The surface covered by this binder was a mostly helical patch on a Lactobacillaceae helix-turn-helix transcriptional regulator, where exposed hydrophobic side chains lay among acidic residues and lysines. The binder was a 121-residue nanobody. All structures and changes in binding described here were computed, and none was measured.

Target sequence: MGISEKIKQCRKQKNLTQKDLADELHLSRKTISGWENGRGYPDIKSITQLSDIFGISVDDLLRDDNLLEHYADQDKRSLLANKIAQLHII

Starting nanobody: EVQLVESGGGLVQAGGSLRLSCAASGRTSSIFYMGWFRQAPGKERTFVARILIRFGFTYYADSVKGRFTISRDNAKNTVYLQMNSLKPEDTAIYYCAAKPYDAISEDDLYWGQGTQVTVSS

Predicted starting complex, target first:
Amino acid sequence: MGISEKIKQCRKQKNLTQKDLADELHLSRKTISGWENGRGYPDIKSITQLSDIFGISVDDLLRDDNLLEHYADQDKRSLLANKIAQLHII
Amino acid sequence: EVQLVESGGGLVQAGGSLRLSCAASGRTSSIFYMGWFRQAPGKERTFVARILIRFGFTYYADSVKGRFTISRDNAKNTVYLQMNSLKPEDTAIYYCAAKPYDAISEDDLYWGQGTQVTVSS
């Protein structure tokens, strides 16, 4: 299950609207809608906050996701991988 | 900045109960979640429970599910940990923690001083 589908499913399971989630993250509803429809990907801070809100690990949130492959060039893939490796999520 | 003050620790017999409190002060509007961690002698500090301040969602370590309950009183900026059916392996220093909205790692958390819980058999 990709991250777009996980965000949508987990949000609905928590009975949150896209606006509720956007307000909690200090983002626009359009940003949340974009994530759920594959039109953008959460930054590292947002990933940690989603993990806290949904009660799943960062590893589970990112599992079976093509985030690294979605950043098609190697520089973007390496940058994301380096940021994740530098963070220890509780 | 945020300050956290724990209270409610002590000595209790196995099977007993304790209630921990953690009062937050300072820039409390910046807090994303509050929670509890614990550190047994010679061990690493481990997660116990957290509660998201706005939504009220709660999460527990598997070792405490069904025995511990985290709750909040937003008017007092205070969270509680009700610990029931205590076991000797629950013996530890219990630390209150607060995660601000801009945190990305454990190093960004605010910590209380800790309160000792000792469960005797």

Numbering runs sequentially along each chain and follows no antibody scheme. In the starting model, the nanobody's CDR1 and CDR2 gathered around target E24, D52 and I53, while CDR3 reached across to H26, K45 and I90. Each trial made one replacement in the template, meaning the best design so far.

The first trial, R54L in CDR2, was predicted to leave the binder holding the target far less tightly. The arginine had rested against target D23 and E24 and formed a salt bridge with D23. With leucine, no reliable bound arrangement emerged. A plausible reading is that this acidic edge needed a positive partner, which a hydrocarbon side chain could not supply.

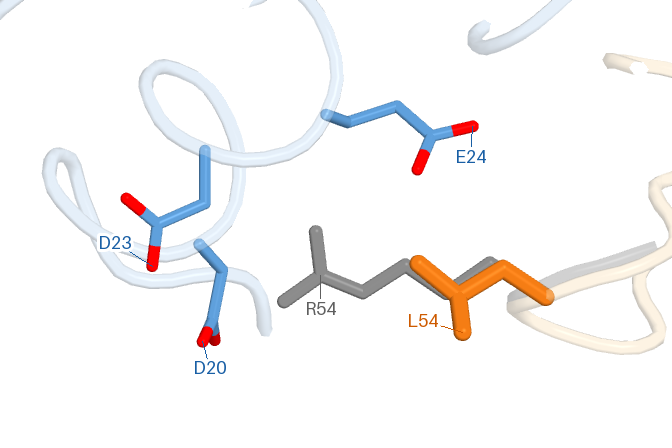
R54L laid onto the template's pose, with the old side chain in gray, the new one in orange and target D20, D23 and E24 in blue. Each close-up shows one of several predicted models, with close polar atoms joined by dashes; the text goes by what most predictions agree on, which may be fewer bonds.

Carrying F32R in CDR1, the binder was expected to bind worse than the template. Phenylalanine had spanned target E24, Q49, D52 and I53. Arginine made a salt bridge with E24 and stayed against Q49, but gave up D52 and I53, and several packing contacts elsewhere disappeared. The new charge pair apparently did not repay the loss of the ring's broad contact.

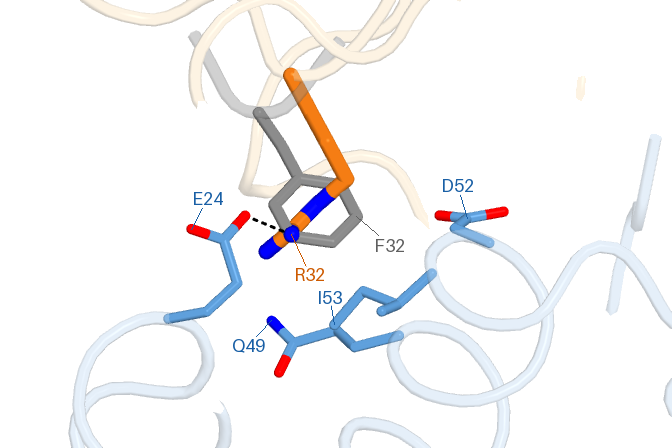
F32R beside target E24, Q49, D52 and I53.

Against the target, the L52S form performed far worse than the template in the prediction. This CDR2 leucine had lain on target D52 and I53, and the serine variant could not be placed with confidence. Serine was probably too small and polar to cover the isoleucine.

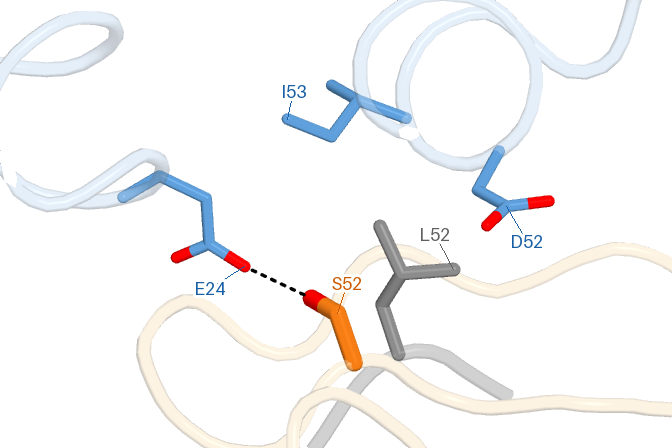
L52S beside target E24, D52 and I53.

Compared with the template, the binder carrying S105R in CDR3 showed a gain in predicted affinity. Serine had made no lasting contact, while arginine just grazed target L87 and I89 near the C terminus. Its longer reach may have helped, but such faint contacts do not really explain the gain. S105R became part of the template.

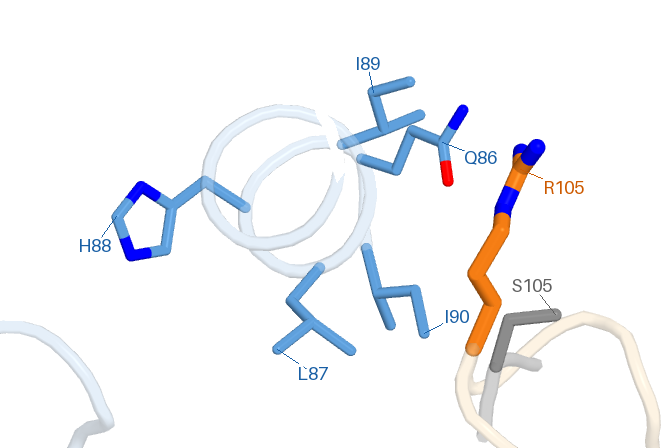
S105R beside the target stretch from Q86 to I90.

The L52F form was modelled as gripping the target far less tightly. In this template the leucine sat against target I53, and phenylalanine yielded no trustworthy complex. Taken with the serine result, this suggested that the position needed a particular size and shape as well as hydrophobicity.

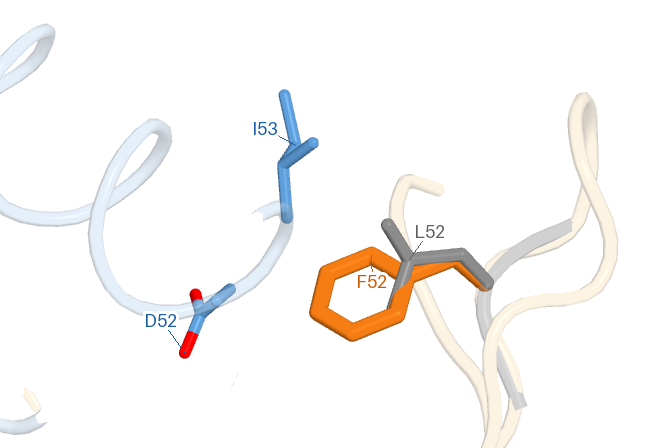
L52F laid onto the template's pose, beside target D52 and I53.

F32R, tried again with S105R present, was computed to be a strongly affinity-reducing replacement. The ring had still covered target E24, Q49, D52 and I53, and this time the arginine variant had no dependable placement. Both backgrounds thus favored phenylalanine.

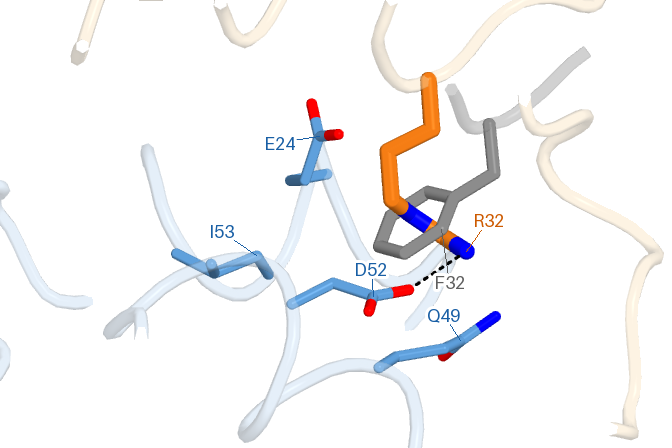
F32R in the newer template, beside target E24, Q49, D52 and I53.

F55L in CDR2 was predicted to leave the binder holding the target more tightly. Phenylalanine had touched target L16, E24 and I53, and leucine retained E24 and I53. Binder R54 and Y101 also stopped packing against target E24. The contacts alone therefore do not account for the improvement, although a smaller side chain may have fitted more comfortably. F55L was carried forward.

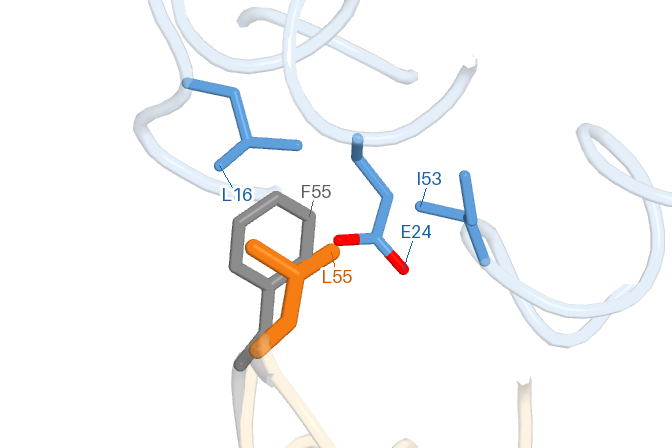
F55L beside target L16, E24 and I53, with the previous binder laid onto the new pose.

Carrying Y101F in CDR3, the binder was expected to bind better than the template. Tyrosine had hydrogen-bonded to target E24 and leaned on H26. Without the hydroxyl, the ring lost that bond but settled against L25, H26 and Q49, while its backbone kept a hydrogen bond to Q49. Binder L55 also reached target L16, and binder D102 gained a salt bridge with target K45. The fuller packing and the new charge pair seem to have outweighed the lost bond, and Y101F joined the template.

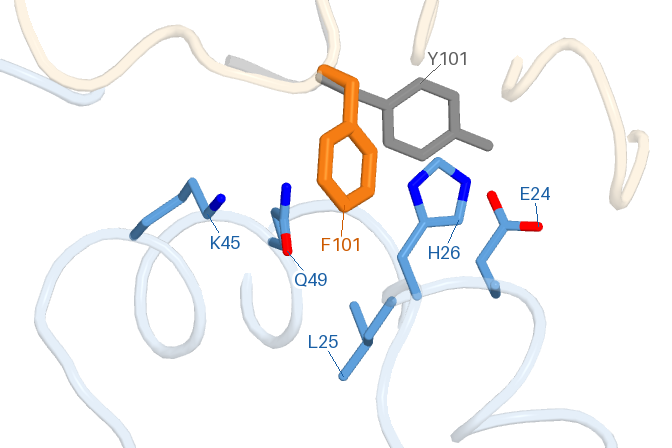
Y101F beside target E24, L25, H26, K45 and Q49, with the previous binder laid onto the new pose.

In the modelling, the F57H form performed far worse against the target than the template did. This CDR2 phenylalanine had covered target K14, L16 and I53, whereas histidine missed I53. Its binder neighbors suffered too: L52 came off target D52, L55 came off I53, and Y59 lost its hydrogen bond to K14. The smaller, more polar ring probably seated the whole loop less well.

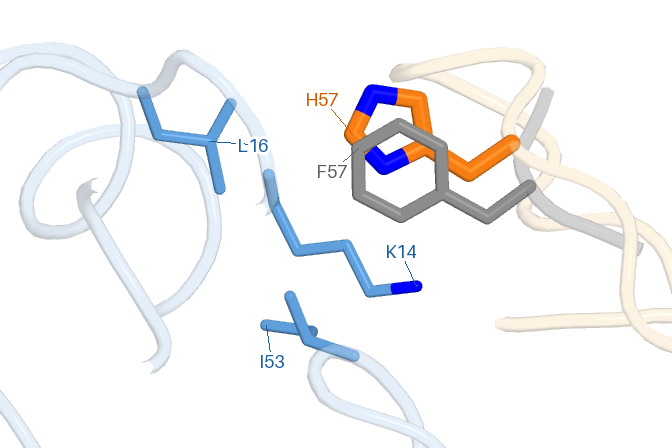
F57H beside target K14, L16 and I53.

Relative to the template, the binder carrying L55Y showed a large loss of predicted affinity. Leucine had nestled against target L16, E24 and I53, but tyrosine gave no convincing bound structure. Since leucine had also beaten phenylalanine, the site may have been short of room, with the added hydroxyl harder still to accommodate.

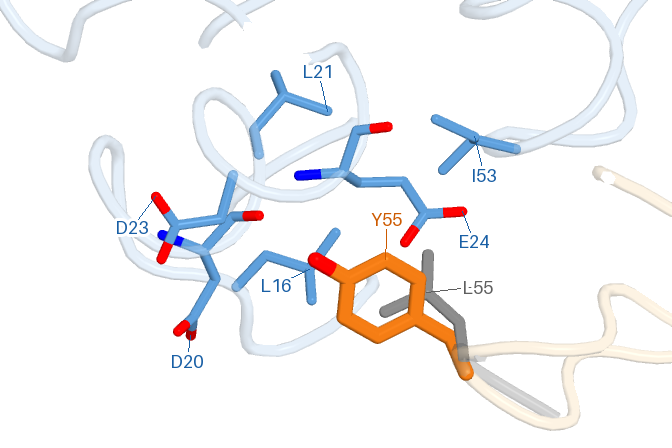
L55Y laid onto the template's pose, with nearby target residues including L16, E24 and I53.

The F57I form was computed to grip the target less tightly. Where the ring had lain across target K14, L16 and I53, isoleucine only brushed K14 and I53. Binder Y59 gained a hydrogen bond to the backbone of target F54, but binder R54 lost a salt bridge with target E24, and binder L52 and L55 lost the same contacts as with histidine. Hydrophobicity without the ring's breadth appeared insufficient.

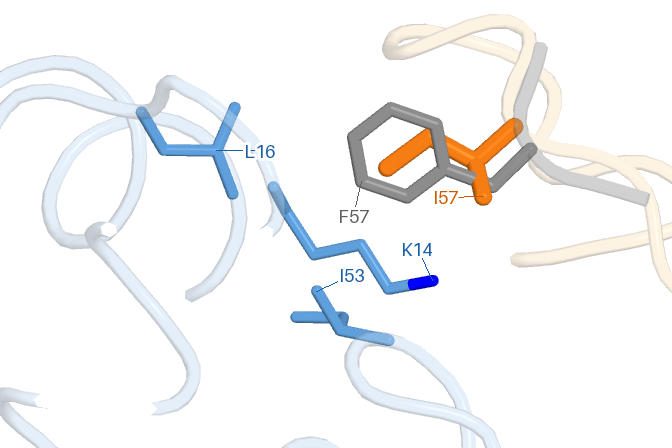
F57I beside target K14, L16 and I53.

For the modelled complex, F101R was an affinity-reducing replacement. Arginine kept the contact with target H26 and the backbone hydrogen bond to Q49, and it added a bond to the backbone of E24. However, it gave up the packing against L25 and Q49, and binder K99 lost its hydrogen bond to target T48. As with tyrosine, a polar link to E24 seemed to be worth less than phenylalanine's fit.

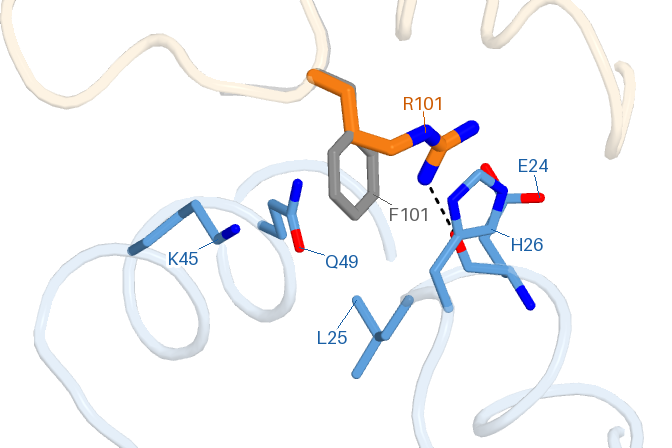
F101R beside target E24, L25, H26, K45 and Q49.

A103W in CDR3 was predicted to leave the binder much more weakly bound. Alanine had lightly touched target K45 and T48, while tryptophan found no consistent contact. Binder K99 lost its bond to target T48, and binder L52 slipped off target D52. The bulky ring may have disturbed the loop while adding nothing to the interface.

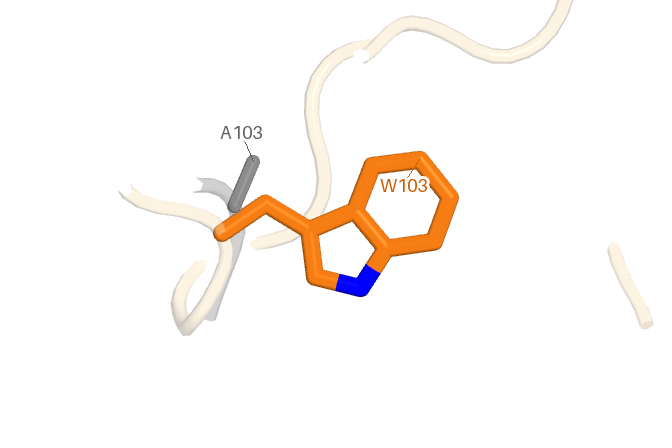
A103W with the previous binder laid onto the new pose and no target residue near enough to draw.

Carrying R54Y, the binder was expected to bind far worse than the template. By this stage the arginine's salt bridge was with target E24, and the tyrosine variant could not be positioned reliably. A side chain able to donate a hydrogen bond was apparently no substitute for a charged one.

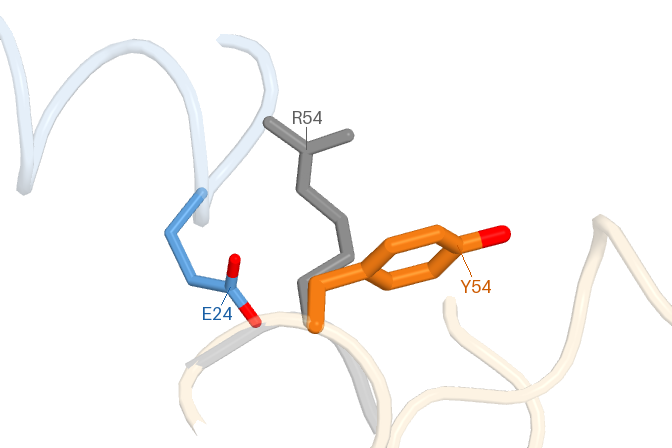
R54Y laid onto the template's pose, beside target E24.

Against the target, the R54E form performed far worse than the template in the prediction. It removed the same salt bridge with target E24, and no credible complex emerged. Glutamate would face a like charge here, but the neutral replacements had also failed, so loss of the arginine was the likelier common cause.

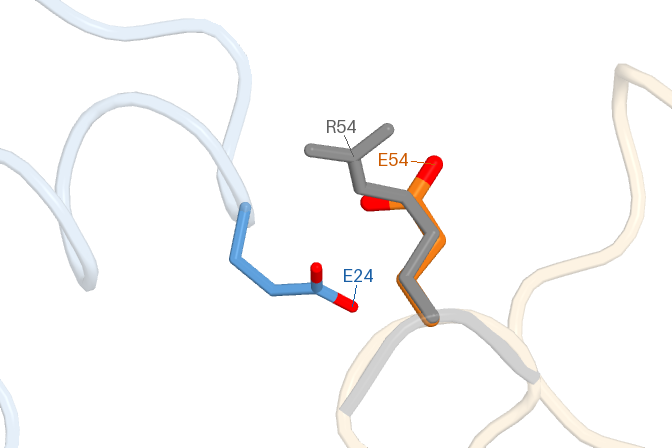
R54E laid onto the template's pose, beside target E24.

Compared with the template, the binder carrying E106V in CDR3 showed essentially no change in predicted affinity. The glutamate had touched target I90 in the starting design but no longer held a steady contact, and valine only skimmed I90. The position seemed peripheral, and the template kept its glutamate.

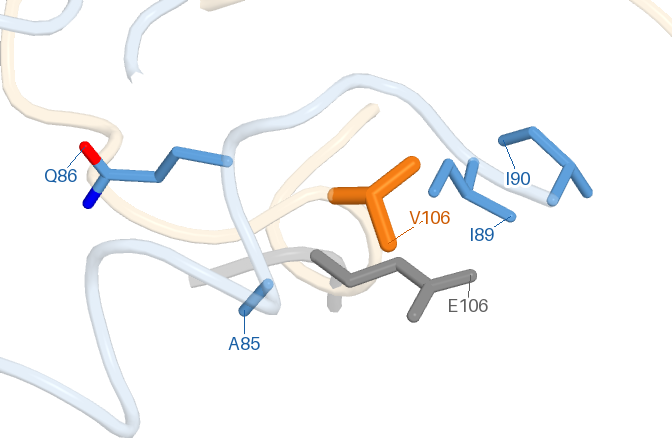
E106V beside target A85, Q86, I89 and I90.

The best design overall combined F55L, Y101F and S105R. It was predicted to bind far better than the starting nanobody, and its interface was modelled with confidence.

Final nanobody: EVQLVESGGGLVQAGGSLRLSCAASGRTSSIFYMGWFRQAPGKERTFVARILIRLGFTYYADSVKGRFTISRDNAKNTVYLQMNSLKPEDTAIYYCAAKPFDAIREDDLYWGQGTQVTVSS

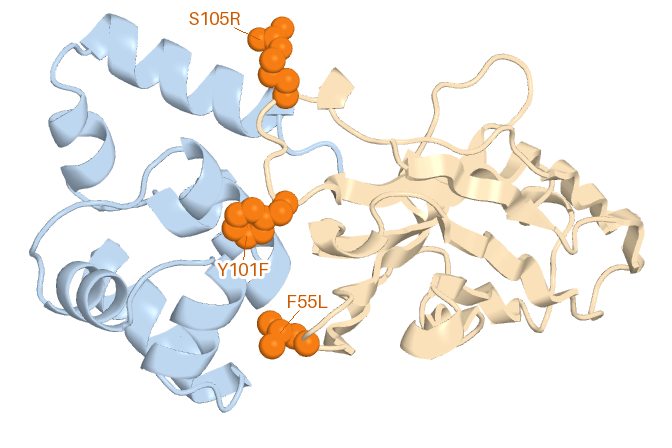
The whole final complex, with the target in pale blue, the binder in pale orange and the side chains changed by F55L, Y101F and S105R as orange spheres.

For this target, the predictions favored a closely fitted hydrophobic cover over target I53 and its surroundings, made of phenylalanine at binder positions 32 and 57 and leucine at 52 and 55. They also favored arginine at binder position 54, facing the acidic edge at target D23 and E24, and phenylalanine at 101, against target L25, H26 and Q49. Arginine was preferred to serine at 105, where it ended up against target L87, though the reason was less clear.

Other binder residues contributed to the modelled interface but were never varied. Y33, R50 and K99 surrounded target D52, Y59 bonded to target K14 and the I53 backbone, D102 and I104 met target K45, and framework F37 and F47 lay against target I90.

The predictions argued against removing the positive charge at binder position 54, putting serine or phenylalanine at 52, adding bulk at 55 or 103, and trading the phenylalanine at 57 for a smaller side chain. At 32 and 101, they favored keeping a well-packed ring even when the alternative offered a salt bridge or hydrogen bond.